The binder covers a mostly helical surface of a Bacillales MmcQ/YjbR family DNA-binding protein, where glutamates and lysines lie among exposed hydrophobic side chains. Every structure and binding effect described here is predicted by computation, not measured.

Target sequence: MKSKQGMDMLERVRAICSPLPDVEEVIDGFGHNVMKVRGKTFIMMGENDGFPSLSLKSSKEEQFLLLEKGGYIKTPYIGQHGWVSLDKAAAPDWSGLSVLIKEAYLLAAPKKLVKQVLESDENKGSVGVE

Starting antibody Fv, our first lead: VH: EVKLVESGGGLVQPGGSRKLSCAASGFDLLKEFMAWVRQAPGKGPEWVAFIRMLVGVKYYADTVTGRFTISRENAKNTLYLEMSSLRSEDTAMYYCARYGSDDEIGFLLIYWGQGTSVTVSS VL: DVVMTQTPLSLPVSLGDQASISCRSSQSVQNSYGESSFHWYLQKPGQSPKLLIYKISNRFSGVPDRFSGSGSGTDFTLKISRVEAEDLGVYFCSQLLYWRATFGGGTKLEIK

In silico complex, binder last:
Amino acid sequence: MKSKQGMDMLERVRAICSPLPDVEEVIDGFGHNVMKVRGKTFIMMGENDGFPSLSLKSSKEEQFLLLEKGGYIKTPYIGQHGWVSLDKAAAPDWSGLSVLIKEAYLLAAPKKLVKQVLESDENKGSVGVE
Amino acid sequence: EVKLVESGGGLVQPGGSRKLSCAASGFDLLKEFMAWVRQAPGKGPEWVAFIRMLVGVKYYADTVTGRFTISRENAKNTLYLEMSSLRSEDTAMYYCARYGSDDEIGFLLIYWGQGTSVTVSS
Amino acid sequence: DVVMTQTPLSLPVSLGDQASISCRSSQSVQNSYGESSFHWYLQKPGQSPKLLIYKISNRFSGVPDRFSGSGSGTDFTLKISRVEAEDLGVYFCSQLLYWRATFGGGTKLEIK
Repeated sequence: MKSKQGMDMLERVRAICSPLPDVEEVIDGFGHNVMKVRGKTFIMMGENDGFPSLSLKSSKEEQFLLLEKGGYIKTPYIGQHGWVSLDKAAAPDWSGLSVLIKEAYLLAAPKKLVKQVLESDENKGSVGVE
Repeated sequence: EVKLVESGGGLVQPGGSRKLSCAASGFDLLKEFMAWVRQAPGKGPEWVAFIRMLVGVKYYADTVTGRFTISRENAKNTLYLEMSSLRSEDTAMYYCARYGSDDEIGFLLIYWGQGTSVTVSS
Repeated sequence: DVVMTQTPLSLPVSLGDQASISCRSSQSVQNSYGESSFHWYLQKPGQSPKLLIYKISNRFSGVPDRFSGSGSGTDFTLKISRVEAEDLGVYFCSQLLYWRATFGGGTKLEIK
């Protein structure tokens, strides 16, 4: 990411991922900013003509619901595997995106990390603060 | 064998409370999309609550908002419906149901439990 | 909410008869894929509803080919070419554009 808009988006994604265990950020062979957990990619970010893109691992069920809601599209080439991308015409809803990014992580993460994160959420959710 | 078993129904007075359970067996609820659906005697089914199990996102029908709470306990493979401020209009058979996970069928209610009856009467 | 209106409420038949059940939605049930999210369920006595037909005309697994669904716009029809005893029960039409299903009031298929 090189544009101001792309760097701002990357920083927000980084902030959302920071409490998640074992997240690794790498630059792939095509120059994308990629988030992985234990070798499994769950976020891909790039730029085309200065316009940032954000793609997330999801499920077929969630993809259906997101496309119905609007603001998302099937990710080119891998959308058949449940990936979605933020629609260029839509302003990001970062509250909704934080949930989707966490879901993307949980779909990619091994069972042990999924259990760890979900147990942490149950404790925080019951308090509603931290 | 895939099963959904509801429990916790019964007779309750108006203004009372109940907690319904839905125990899943033969599959893991963790990545599923689940609902509570009720059916009053002689009526069609009525959707009441929805949950994305993995992330805990929830939605409610307007008829129950503020009175009912859907929740999950992942360790027990169990879905709950906490009902409060119960009214005679809440009298129904309550089903838990699983949305589709089949690529061809897409997103619709396929698997239903046997139901548990809630009767609100003084 | 999308209101689903079924007719008739009761449909008495003899075994072997053809049966036809109608359903009308208060608005379009077409999703963003261009598919109508319109379905039929059968509920036998003492049982929960069971999926019968999905997306207007597709039979769910194990559903005999004597069941057929049709429709367009807001008008939908379920037909049974030759009623058998196992077909008796209450039929519900349904829409599911999102997670918020709505159902018709039901049509009871019963013996004359």

Numbering runs sequentially along each chain. Residues marked heavy or light belong to the binder, and all others to the target.

## Variant 1

Light Asn31, in CDR-L1, rests against Phe64 and Glu68. In which direction does light Asn31→Ser push binding?

Prediction: Nowhere; it stays about level, and the lead is unchanged. Serine only grazes Glu68, so the asparagine's packing seems to contribute little.

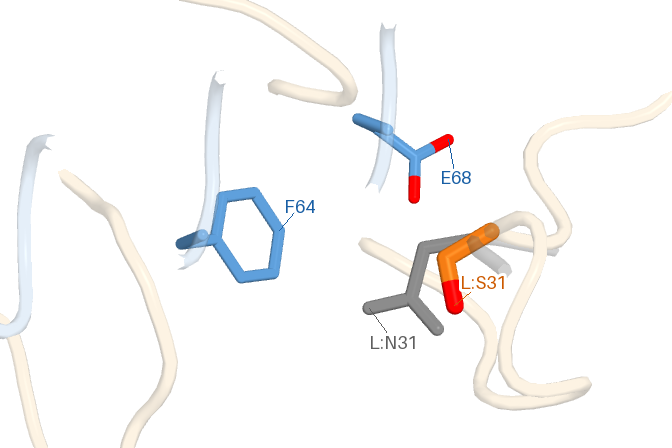
Light Asn31→Ser beside Phe64 and Glu68, with the old side chain gray, the new one orange and target residues blue. Only one of the repeated predictions is pictured each time, with dashes for its possible hydrogen bonds; some don't hold up in repeat predictions, and the text doesn't count them.

## Variant 2

Consider heavy Phe107→Tyr, at a CDR-H3 ring lying against Glu61, Phe64 and Leu65. Does it raise, lower or preserve binding?

Prediction: Lowers it. Tyrosine keeps all three neighbors, though heavy Lys31 loses Leu107. The added hydroxyl may be costly to bury in this partly hydrophobic patch.

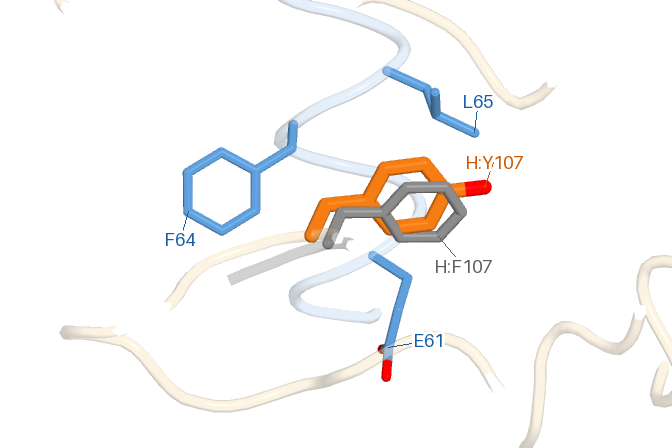
Heavy Phe107→Tyr with Glu61, Phe64 and Leu65.

## Variant 3

Heavy Arg52 forms salt bridges with Glu62 and Glu103, while heavy Ser101 brushes Glu61. After heavy Arg52→Leu and Ser101→Ala, does the antibody bind more or less avidly?

Prediction: Far less avidly, it seems. No reliable bound arrangement emerges. Removing a positive charge from between two glutamates is the likelier cause, though both residues change together.

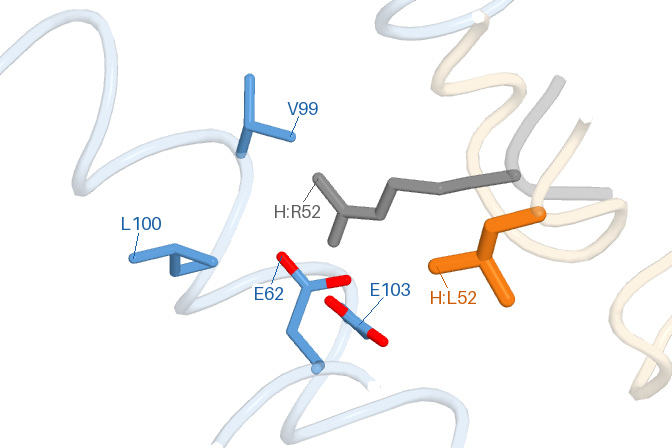
Heavy Arg52→Leu with Glu62, Val99, Leu100 and Glu103.

## Variant 4

Heavy Gly100, in CDR-H3, hardly reaches Glu61. Should heavy Gly100→Thr be avoided?

Prediction: No, it boosts binding, and this becomes the current lead. Threonine also only skims Glu61, but heavy Leu30 now meets Leu118 and light Tyr33 hydrogen-bonds to the Phe64 backbone. Heavy Asp103 stops packing against Lys60. Perhaps a branched residue steadies the loop, since its own contact explains little.

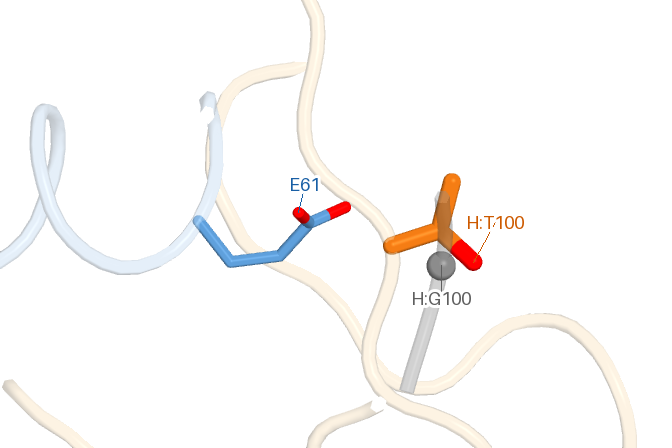
Heavy Gly100→Thr near Glu61.

## Variant 5

Heavy Lys31 leans on Leu107. Light Tyr33 lies against Phe64, Leu67 and Glu68 and bonds to the Phe64 backbone. Would heavy Lys31→Tyr with light Tyr33→Gln bind better or worse than the current lead?

Prediction: Better, and both replacements carry forward. The new tyrosine grazes Leu106, Leu107, Lys111 and Val114; the glutamine grazes Leu67, Glu68 and Lys74. Heavy Asp28 gains a salt bridge to Lys111, and light Ser32 rearranges its hydrogen bonds with Glu68. Removing a positive charge near Lys111 may help, but neither replacement can claim the credit alone.

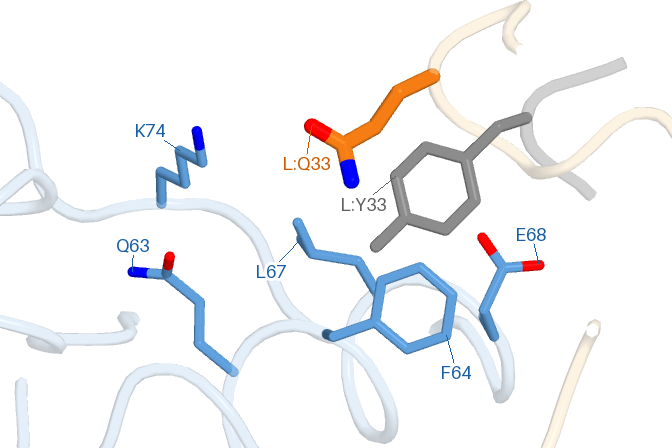
Light Tyr33→Gln with Phe64, Leu67, Glu68 and Lys74.

## Variant 6

Heavy Phe33 covers Glu61, Glu62 and Leu65, and heavy Phe50 just reaches Leu65. In which direction do heavy Phe33→Lys and Phe50→Arg push binding?

Prediction: Steeply downward. The lysine gains a salt bridge to Glu61 and a hydrogen bond to Ser59 but loses Leu65, which the arginine merely brushes. New polar bonds apparently cannot repay swapping two rings for charges beside a leucine.

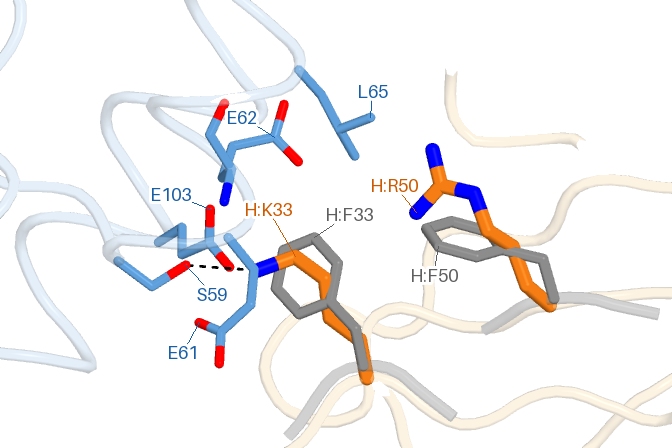
Heavy Phe33→Lys and Phe50→Arg with Ser59, Glu61, Glu62 and Leu65.

## Variant 7

Consider heavy Phe33→His, at the same ring, together with light Asn31→Asp, at a residue now only skimming Phe64 and Glu68. Does the pair raise, lower or preserve binding?

Prediction: Lowers it sharply. The aspartate sits against Phe64, while histidine keeps Glu61 but loses Glu62 and Leu65. Heavy Ser101 also loses its backbone hydrogen bond to Glu61. Poorer cover of Leu65 and a negative charge near Glu68 could both contribute.

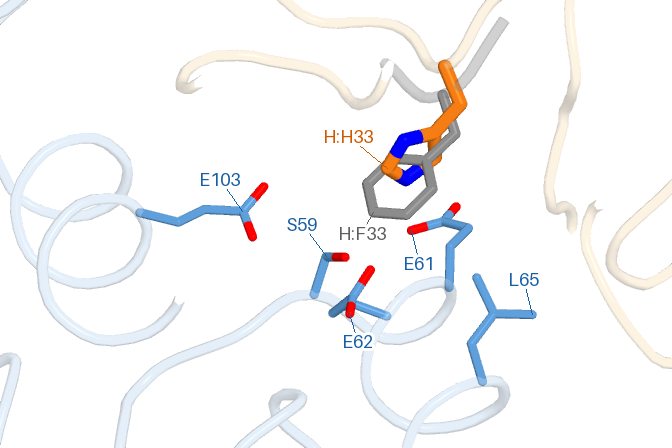
Heavy Phe33→His with Glu61, Glu62 and Leu65.

## Variant 8

Heavy Gly56 has slight contact with Val129, and heavy Phe107 rests on Glu61, Phe64 and Leu65. After heavy Gly56→His and Phe107→Val, is binding more or less avid?

Prediction: Much less avid, it seems. Histidine meets Glu122 and valine keeps the ring's three partners, but backbone hydrogen bonds from heavy Ser101 to Glu61 and light Ser32 to Glu68 disappear. Valine may underfill the site, or CDR-H2 may need its glycine's flexibility.

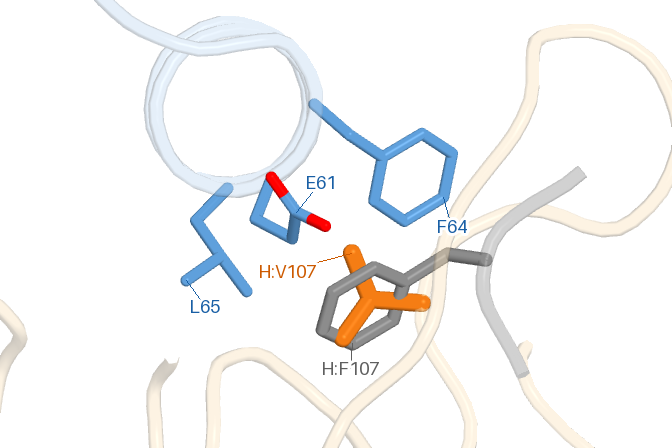
Heavy Phe107→Val with Glu61, Phe64 and Leu65.

## Variant 9

Heavy Arg52 pairs with Glu62 and Glu103, while light Leu97 lightly touches Phe64 and Glu68. Should heavy Arg52→Met with light Leu97→Tyr be avoided?

Prediction: Yes, binding drops. Methionine lies against Glu62 but cannot form salt bridges, tyrosine finds no lasting partner, and heavy Leu30 loses Leu118. As with leucine at heavy 52, the missing charge is a plausible cause.

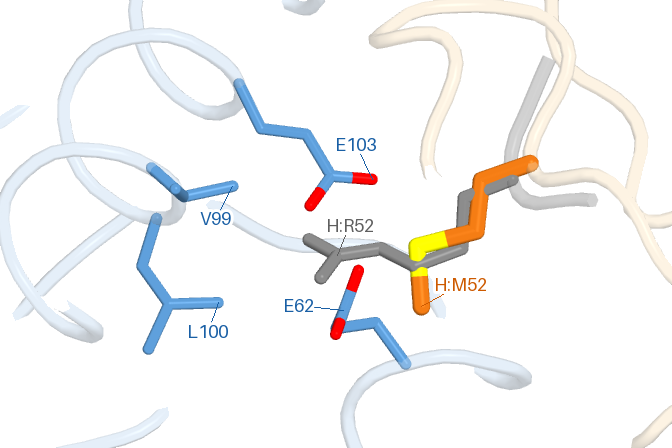
Heavy Arg52→Met with Glu62, Val99, Leu100 and Glu103.

## Variant 10

Heavy Asp28 forms a salt bridge with Lys111, and heavy Val57 contacts Val129. Would heavy Asp28→Lys with Val57→Phe bind better or worse than the current lead?

Prediction: Far worse. Phenylalanine reaches Val99 and Glu130, but the lysine makes no stable target contact. Reversing the charge facing Lys111 probably hurts, and the bulky ring may add to the cost.

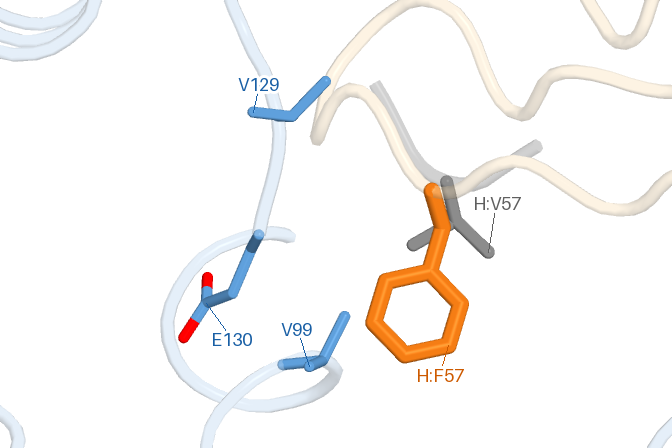
Heavy Val57→Phe with Val99, Val129 and Glu130.

## Variant 11

Heavy Val57 contacts Val129, while heavy Ser101 now sits against Lys60 and Glu61, bonding to the latter through its backbone. In which direction do heavy Val57→Ile and Ser101→Ala push binding?

Prediction: Upward, and the pair joins the current lead. Isoleucine just reaches Val99, and alanine keeps the serine's contacts, so the hydroxyl looks dispensable. The contacts do not explain the gain or assign it to either replacement. Alanine's acceptability here does point to heavy Arg52→Leu as the trouble in variant 3.

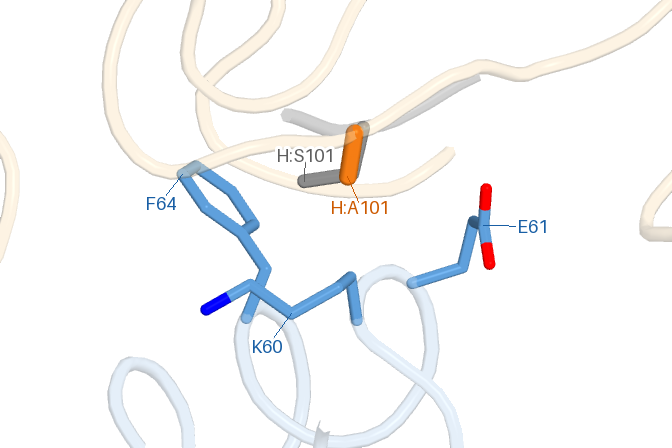
Heavy Ser101→Ala with Lys60, Glu61 and Phe64.

## Variant 12

Consider heavy Gly106→Val with light Asn31→Ser. Both old residues skim Phe64, and the asparagine also skims Glu68. Does the pair raise, lower or preserve binding?

Prediction: Lowers it greatly. Valine presses on Phe64, while serine keeps the same faint contacts. Because that serine was neutral alone in an earlier lead, suspicion falls on valine, which may crowd Phe64 or strain CDR-H3.

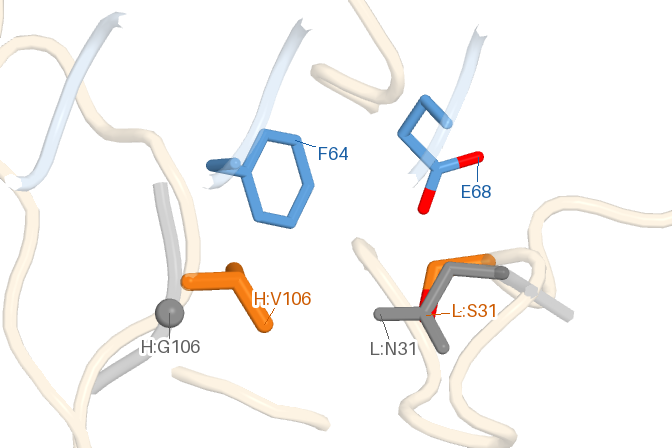
Heavy Gly106→Val and light Asn31→Ser with Phe64 and Glu68.

## Variant 13

Heavy Ile105 has no persistent target contact, whereas heavy Phe107 meets Glu61, Phe64 and Leu65. After heavy Ile105→Asp and Phe107→Leu, is binding more or less avid?

Prediction: Less avid, it seems. Aspartate likewise finds no partner, leucine keeps all three, and light Ser32 stops packing against Glu68. Leucine may fit less well than a flat ring, or the extra charge may disfavor this acidic patch.

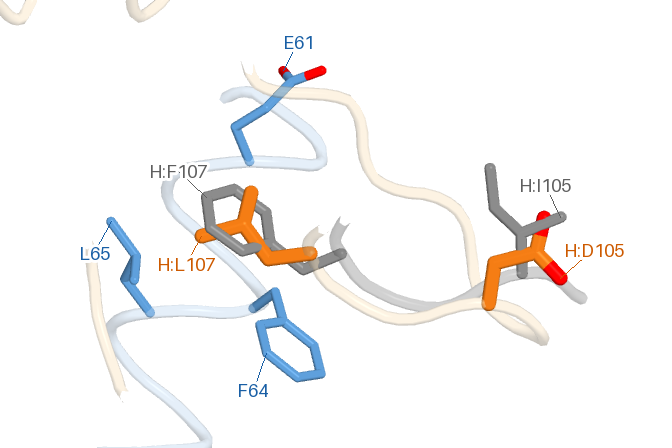
Heavy Ile105→Asp and Phe107→Leu with Glu61, Phe64 and Leu65.

## Variant 14

Heavy Phe33 and Phe107 share Glu61 and Leu65, with the first also touching Glu62 and the second Phe64. Should heavy Phe33→Tyr with Phe107→Val be avoided?

Prediction: Yes, binding falls. Tyrosine keeps its ring contacts and adds hydrogen bonds to Glu62 and Glu103. Valine, however, retains only Phe64, and heavy Ala101 loses its backbone bond to Glu61. The shrunken side chain at heavy 107 is the likelier liability; the tyrosine is not tested alone.

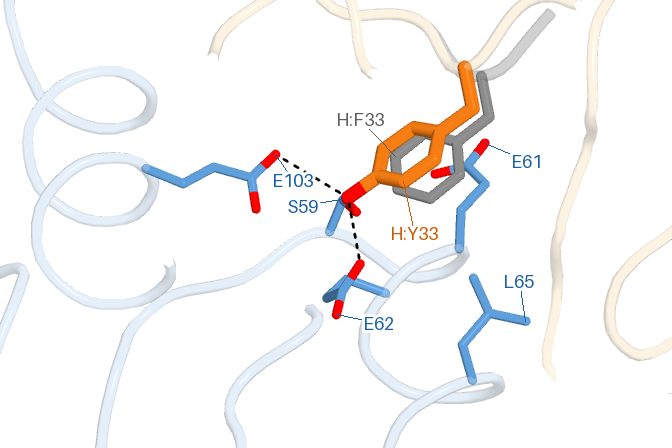
Heavy Phe33→Tyr with Glu61, Glu62, Leu65 and Glu103.

## Variant 15

Heavy Leu30 rests on Leu118, and heavy Tyr31 brushes Leu106, Leu107, Lys111 and Val114. Would heavy Leu30→Trp with Tyr31→Pro bind better or worse than the current lead?

Prediction: Worse. Tryptophan spreads across Leu106, Leu107, Val114 and Leu118, but proline only grazes Leu107, and heavy Leu54 loses that residue. The larger ring may displace its neighbors, or proline may distort CDR-H1.

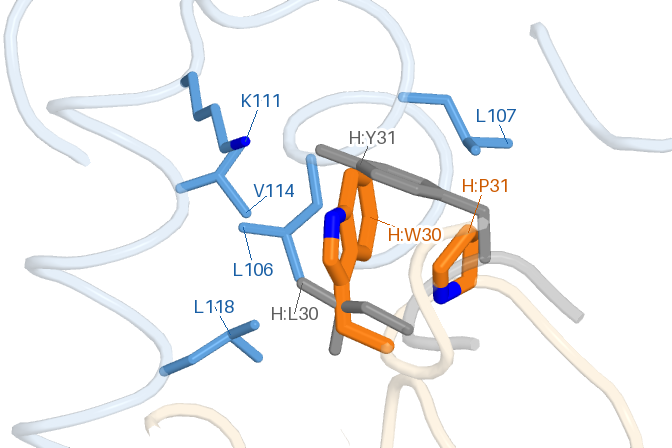
Heavy Leu30→Trp and Tyr31→Pro with Leu106, Leu107, Lys111, Val114 and Leu118.

## What the target asks of a binder

The best design is variant 11, carrying heavy Lys31→Tyr, Val57→Ile, Gly100→Thr and Ser101→Ala plus light Tyr33→Gln. Its interface is confidently modelled, and it is predicted to bind far better than the starting antibody.

Final sequence: VH: EVKLVESGGGLVQPGGSRKLSCAASGFDLLYEFMAWVRQAPGKGPEWVAFIRMLVGIKYYADTVTGRFTISRENAKNTLYLEMSSLRSEDTAMYYCARYTADDEIGFLLIYWGQGTSVTVSS VL: DVVMTQTPLSLPVSLGDQASISCRSSQSVQNSQGESSFHWYLQKPGQSPKLLIYKISNRFSGVPDRFSGSGSGTDFTLKISRVEAEDLGVYFCSQLLYWRATFGGGTKLEIK

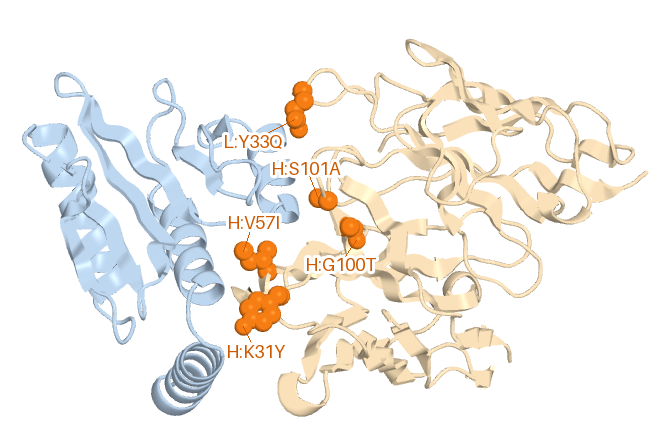
The final complex, with the target pale blue, the binder pale orange and side chains that differ from the start as orange spheres.

The predictions favor aromatic cover around Glu61, Phe64 and Leu65, supplied by phenylalanines at heavy 33, 50 and 107 and light Trp99. They also favor complementary charges: heavy Arg52 between Glu62 and Glu103, heavy Asp28 facing Lys111, and heavy Asp103 near Lys60 and Lys74.

Around that core, the best model places heavy Leu30, Leu54 and Val55 against the hydrophobic residues Leu118, Leu106, Leu107 and Val99, while light Ser32 hydrogen-bonds to Glu68. Threonine is favored over glycine at heavy 100, and a small residue suits heavy 101.

Though most of the evidence comes from paired replacements, the predictions argue against removing or reversing the paired charges, putting charges beside Leu65, shrinking or hydroxylating heavy Phe107, and adding bulk at heavy Gly56 or Gly106. A new contact is not enough by itself, since several variants gain one and are still predicted to bind worse.